Nanobody recognition of a SpoIIAA-like protein from Oceanibaculum

Target, the SpoIIAA-like protein: MTGRDDDASDRAQARQANDNRSSEIIVSGSADNRVTLSVTGDLLFITVENEAGLSDVRACLQEALSRGMVRTNMLTLVDATRFHGIVEWEVLYDIVKLAPWGSAPPPESRVAYVARDGFFFQLVKIAASIFPRANHRLFTDRLEALDWLREAQLSA

Starting nanobody (both chains numbered sequentially): QVQLVETGGGLVQAGGSLRLSCAASGSTISDYSMGWFRQAPGKEREFVATIFSVGGSTYYADSVKGRFTISRDNGKNMVYLQMHSLKPEDTAIYYCAAIRGRGTIRAKYFDYWGQGTQVTVSS

This is the structural model for those sequences.
């Protein structure tokens, strides 16, 4: 008789896999100029530090995808408050193809950017033109960005 | 491979206008992000304006926003900086710079530079 033991084992395995995934951190770049990627509470977090570039973002995303850490339409916070590097246009187009952000109508993806550098705000406008199916929004306050992303989680 | 030559500098009274030109040769600039930087005596070279190769978007330093306009004419291989409401603080050598396939406001990343043109704003 398929019973509670089978259900409990499946739930334990699912819980274990989810716990392992949510604790994983991916880093690319150097100690001072790095990108950190993690998944917590079904949100994708990307932090870009100092002169780290889009090549390190691409590397982190490729690894996260290969590990099954991220899905399409994933709600994302990009923390660029300490970013002051360079943007490579070819790499930006490659990141578009990695598709964790909204190629299908529902659910709608949200990408929140936290920055204080006006140059980065202009980069977000370029990204929005390339990722037309994702909602891109700029913030200067991390907590407001998180509130906006959590709003989408509750509505889903 | 790209050579850049600035022209249009000179002496102007405060409140006046100037238009700087940057003529590029050796390659077409359509794939380049173009920038203007300036250096006043005793100061480090600072960012003024850029026009990106992607999307034609522009970005300005806060000190010049609303007064300066960067533009490009890819057909003529030219970049321009239209300067209005000039102030004595705008006095500097102005440099045109180019970087292919990338965007930045950091001078250290630009690959090609002109020799500069002097702008002097008298009070």
């Amino acid at each position: 008789m398929t019973g509670r033991d089978d259900d409990a084992s499946d739930r334990a395995q699912a819980r274990q896999a989810n716990d392992n995934r949510s604790s994983e951190i991916i880093v690319s770049g150097s100690a001072d100029n790095r990108v950190t990627l993690s998944v917590t509470g079904d949100l994708l977090f990307i932090t870009v530090e100092n002169e780290a570039g889009l090549s390190d973002v691409r590397a982190c995303l490729q690894e996260a995808l290969s590990r099954g850490m991220v899905r399409t339409n994933m709600l994302t916070l990009v923390d660029a408050t300490r970013f002051h590097g360079i943007v490579e246009w070819e790499v930006l187009y490659d990141i578009v193809k990695l598709a964790p952000w909204g190629s299908a109508p529902p659910p709608e993806s949200r990408v929140a950017y936290v920055a204080r550098d006006g140059f980065f705000f202009q980069l977000v406008k370029i990204a929005a033109s390339i990722f037309p199916r994702a909602n891109h929004r700029l913030f200067t306050d991390r907590l407001e960005a998180l509130d906006w992303l959590r709003e989408a989680q509750l509505s889903a | 491979q790209v050579q850049l030559v600035e022209t249009g500098g000179g002496l102007v009274q405060a409140g006046g206008s100037l238009r700087l030109s940057c003529a590029a040769s050796g390659s077409t600039i359509s794939d380049y992000s173009m920038g203007w930087f300036r250096q006043a005596p005793g100061k480090e070279r600072e960012f003024v304006a850029t026009i990106f190769s992607v999307g034609g978007s522009t970005y300005y330093a806060d000190s010049v926003k609303g007064r300066f306009t960067i533009s490009r004419d890819n057909g003529k291989n030219m970049v321009y900086l239209q300067m209005h409401s000039l102030k004595p603080e705008d006095t500097a050598i102005y440099y045109c710079a180019a970087i292919r396939g990338r965007g930045t406001i950091r001078a250290k990343y630009f690959d090609y530079w002109g020799q500069g043109t002097q702008v002097t704003v008298s009070s």

All structures and changes in binding described here were computed, and none was measured at the bench.

1. The opening substitution was R102K, in CDR3, where arginine lay against the target's Ile86 and formed a salt bridge with Glu88. Predicted affinity was higher, and the variant became the incumbent. Lysine lost the salt bridge but still touched both residues and kept a backbone hydrogen bond to the target's Trp89. The ion pair appeared dispensable, though the contacts did not explain the gain.

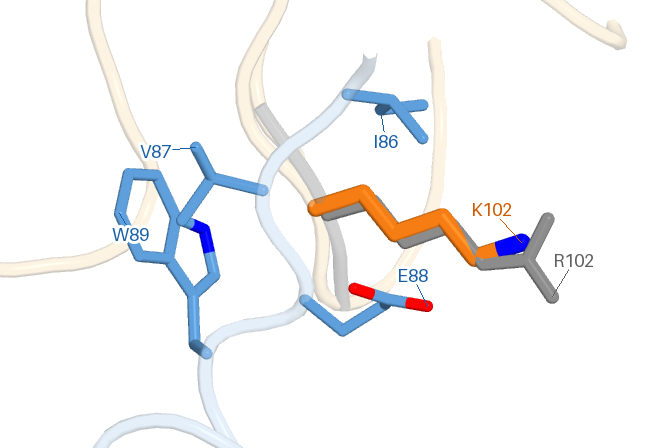
R102K beside target residues Ile86 to Trp89, with the old side chain gray, the new one orange and the target's residues blue. Throughout, dashed lines are the polar contacts of just the one model drawn; the text goes by what most predictions agree on, which may be fewer bonds.

2. A107P replaced a CDR3 alanine that had no consistent contact with the target. It was predicted to be harmless but no improvement, and the incumbent stood. Proline made no steady contact either, and the loop apparently tolerated its rigid ring.

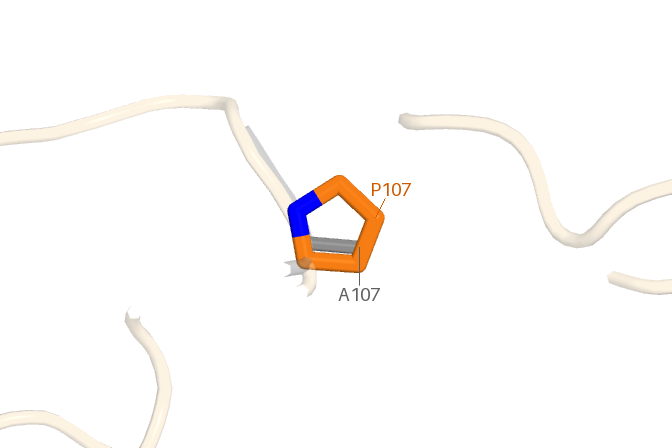
A107P, with no target residue near enough to be drawn.

3. R106K altered a CDR3 arginine that formed a salt bridge with the target's Glu51 and hydrogen bonds with His84, including its backbone. The variant was predicted to bind about as well and was not adopted. Lysine only grazed His84, suggesting that the arginine's polar bonds contributed little net benefit.

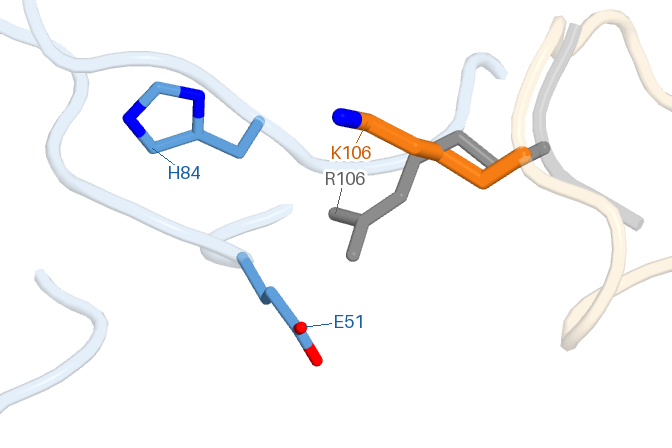
R106K with the target's Glu51 and His84.

4. G101I added a branched side chain to CDR3 where glycine made a backbone-to-backbone hydrogen bond with the target's Trp89. It underperformed badly in silico and was discarded. The bond survived and isoleucine reached the target's Glu90, so lost contacts were not the explanation. The loop may have needed glycine's conformational freedom.

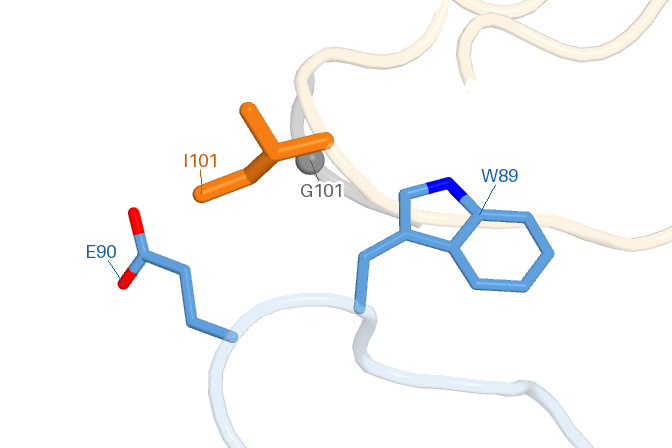
G101I with the target's Trp89 and Glu90.

5. In T104F, an aromatic ring replaced the CDR3 threonine resting against the target's Ile86. The change was predicted to be very harmful and was dropped. The variant could not be placed reliably on the target, so its contacts were unknown. Phenylalanine was plausibly too large for the space.

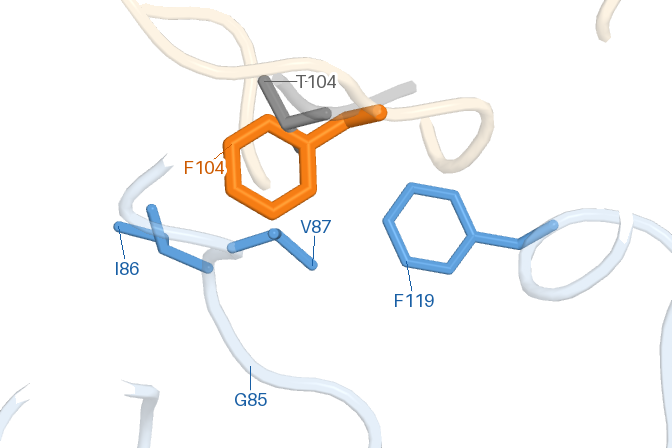
T104F with the target's Gly85, Ile86, Val87 and Phe119.

6. K102W exchanged the CDR3 lysine lying along the target's Ile86 and Glu88, its backbone bonded to Trp89. Predicted affinity was far lower, and lysine stayed. No trustworthy binding geometry emerged. Since both arginine and lysine had been accommodated, the site probably suited a flexible, positive chain better than a rigid, bulky ring.

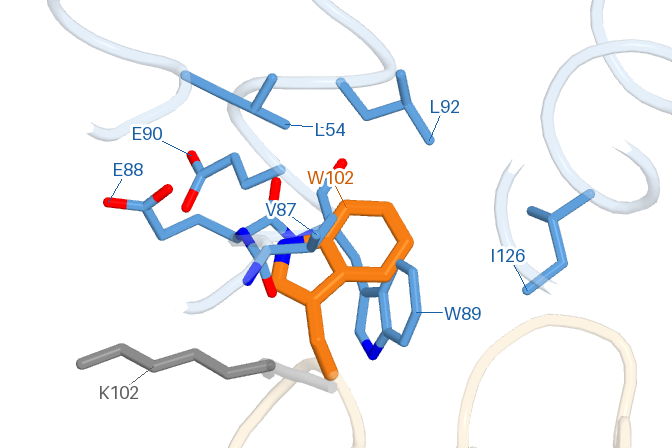
K102W laid onto the earlier design's pose, with target residues including Val87, Glu88, Trp89 and Glu90.

7. V54I lengthened a CDR2 valine that touched the target's Trp89. The variant outperformed the incumbent in silico and replaced it. Isoleucine maintained that contact, while the nanobody's Phe52 gained one with the target's Leu123. The extra methylene group likely filled the hydrophobic surface around the tryptophan more snugly.

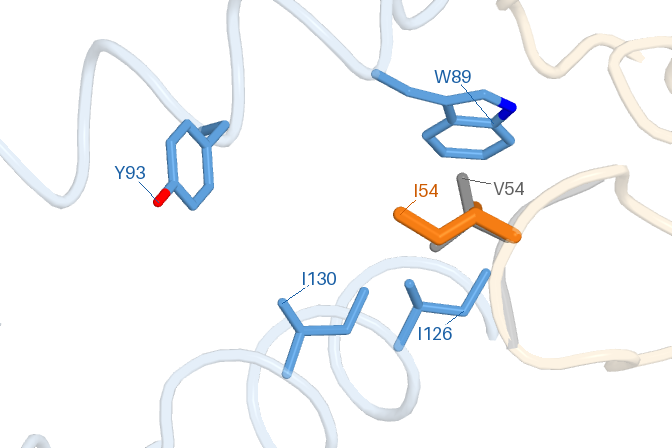
V54I with the target's Trp89, Tyr93, Ile126 and Ile130.

8. I54N put a polar amide in place of that isoleucine, against the target's Trp89. This design was predicted to bind much worse and was set aside. Asparagine still touched Trp89, but the nanobody's Phe52 lost the target's Leu123. Together with the valine result, this pointed to a need for nonpolar bulk: an amide is costly to bury without hydrogen-bond partners.

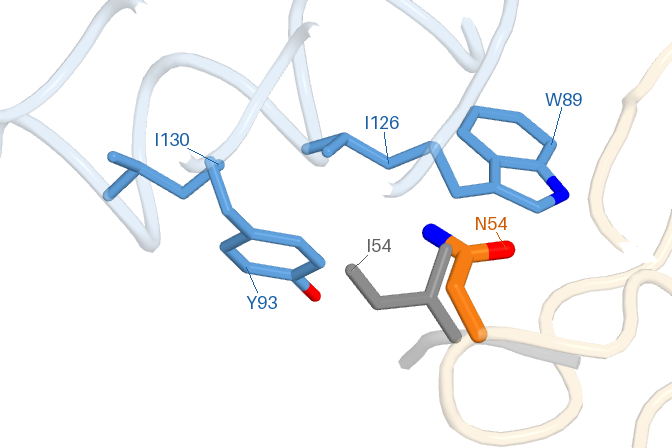
I54N with the target's Trp89, Tyr93, Ile126 and Ile130.

9. F52Y added a hydroxyl to the CDR2 ring nestled among the target's Trp89, Phe119, Gln122, Leu123 and Ile126. Predicted affinity fell, so phenylalanine was retained. Tyrosine kept only Trp89 and Gln122. In CDR3, Tyr109 gained contact with the target's Gly85, while Arg106 lost its salt bridge to Glu51. The hydroxyl probably fitted poorly in this largely nonpolar pocket and displaced the ring.

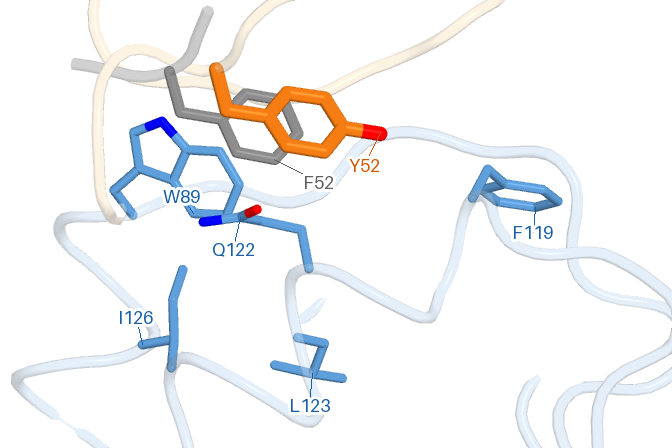
F52Y with the target's Trp89, Phe119, Gln122, Leu123 and Ile126.

10. G55L introduced a side chain at a CDR2 glycine with no stable target contact. The substitution was predicted to be helpful and was carried forward alongside Lys102 and Ile54. Leucine reached the target's helical Ile126, although the nanobody's Phe52 no longer touched Leu123. Covering more hydrophobic surface seemed to outweigh that loss.

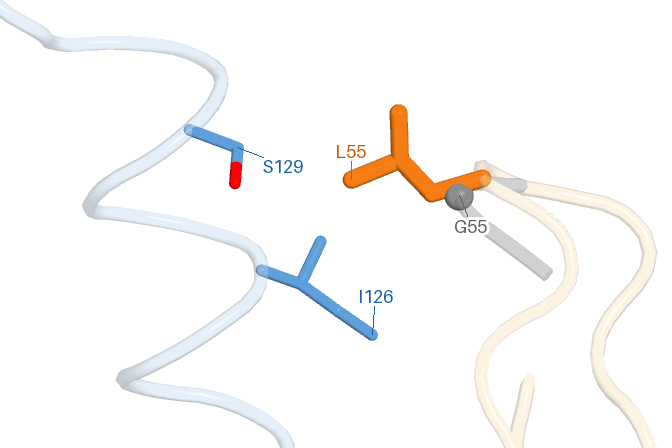
G55L with the target's Ile126 and Ser129.

11. R106K was tried on the updated incumbent, whose arginine still engaged the target's Glu51 and His84. Predicted affinity was essentially unchanged, and arginine remained. This time lysine preserved the Glu51 salt bridge and the hydrogen bond to the His84 backbone, and leaned against that histidine. Similar outcomes with and without these bonds suggested that either basic residue would serve.

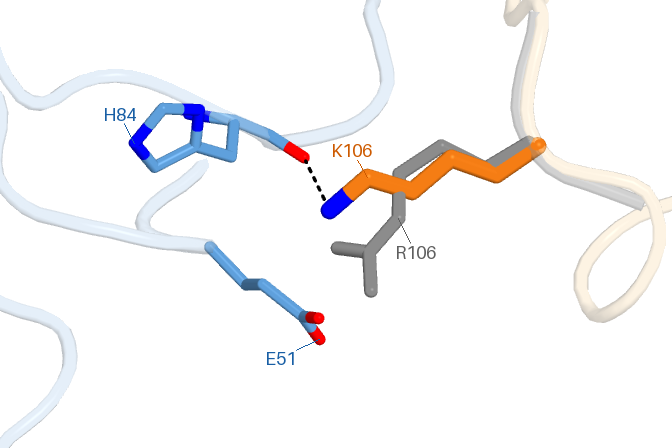
R106K in the updated design, with the target's Glu51 and His84.

12. G103W placed tryptophan at the CDR3 glycine whose backbone hydrogen-bonded to that of the target's Val87. The variant was predicted to bind far worse and was rejected. Tryptophan kept the bond and reached the target's Phe119, Gln122 and Ile126. However, the nanobody's Phe52 lost Phe119, its Ile54 lost a contact with Ile126, and its Lys102 lost the backbone bond to Trp89. The ring apparently intruded on surface that its neighbours already used.

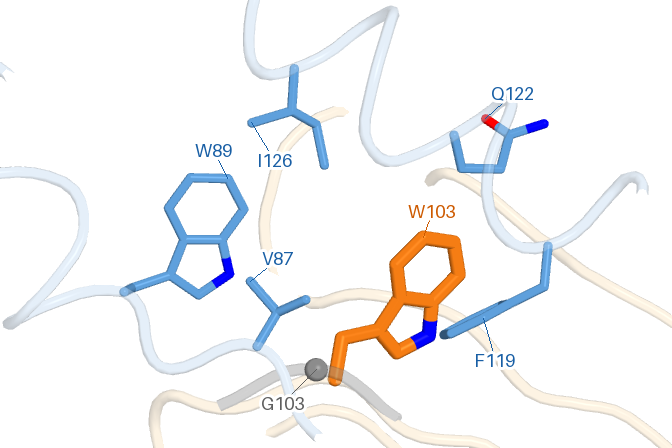
G103W with the target's Val87, Trp89, Phe119, Gln122 and Ile126.

13. S57F enlarged a CDR2 serine in contact with the target's Ile126. It performed on a par with the incumbent in silico and was not kept. Phenylalanine spread across the target's Lys125, Ile126 and Ser129, and the backbone of the nanobody's Thr58 gained a hydrogen bond to Gln122. The nanobody's Leu55 lost Ile126, however, so gains and losses may have cancelled.

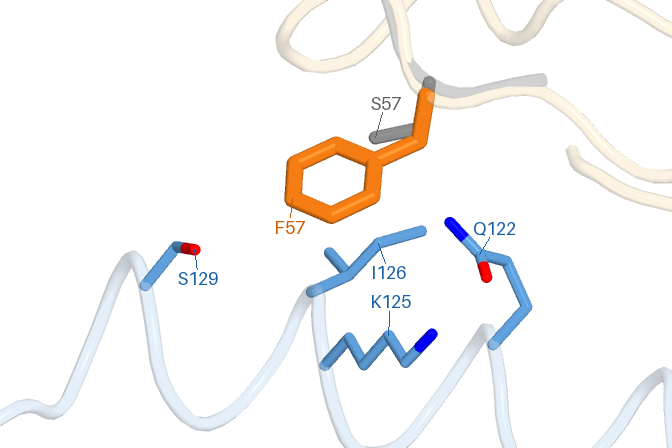
S57F with the target's Gln122, Lys125, Ile126 and Ser129.

14. Y109R replaced a CDR3 tyrosine that hydrogen-bonded to the target's Glu51 and rested against Ile86. The exchange was predicted to be harmful, and the incumbent held. Arginine formed a salt bridge with Glu51 and still touched Ile86. With the nanobody's Arg106 and Lys108 nearby, another positive charge may have added less than the aromatic ring had supplied.

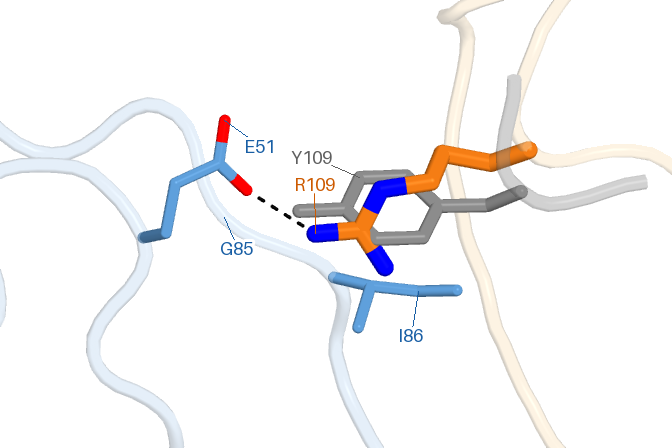
Y109R with the target's Glu51, Gly85 and Ile86.

15. G103H substituted histidine for the CDR3 glycine paired with the backbone of the target's Val87. It underperformed by a wide margin in silico and was not retained. Its placement on the target was too uncertain to interpret. As with tryptophan, the likely cause was a lack of room for a ring, or a backbone shape that favored glycine.

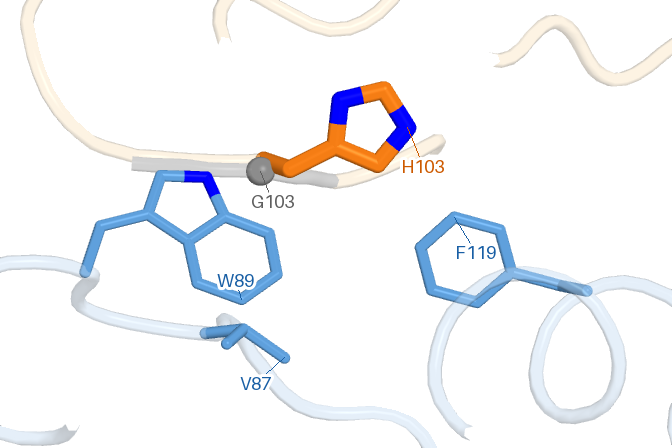
G103H with the target's Val87, Trp89 and Phe119.

The best design was the incumbent from round 10, V54I/G55L/R102K, which had a confidently modelled interface and was predicted to bind far better than the starting nanobody.

Final sequence: QVQLVETGGGLVQAGGSLRLSCAASGSTISDYSMGWFRQAPGKEREFVATIFSILGSTYYADSVKGRFTISRDNGKNMVYLQMHSLKPEDTAIYYCAAIRGKGTIRAKYFDYWGQGTQVTVSS

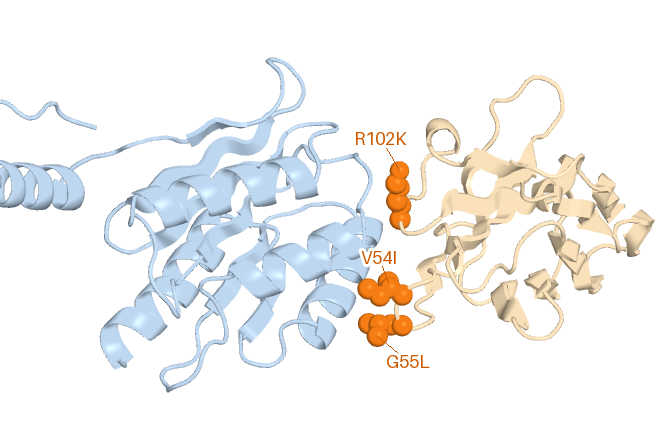
The final complex, with the target pale blue, the nanobody pale orange and the side chains that differ from the start as orange spheres.

On the target's helical surface around Trp89, Tyr93, Phe119 and Ile126, the predictions favored nonpolar side chains from CDR2: phenylalanine at 52, isoleucine at 54 and leucine at 55. Added polarity at 52 or 54 was disfavored, and a ring at 57 brought no net gain. The nanobody's Ser53, Tyr59 and Ile105 also engaged this surface but were not varied.

Along the target's stretch from Ile86 to Trp89, the predictions favored a slim CDR3 making backbone hydrogen bonds, with glycine at 101 and 103, lysine at 102 and threonine at 104. Bulky replacements at these positions were the clearest thing to avoid, even when they added contacts. Near the target's Glu51 and His84, arginine or lysine served at 106, while tyrosine was preferred to arginine at 109. Overall, the predictions favored a close hydrophobic fit and an uncrowded loop over additional salt bridges.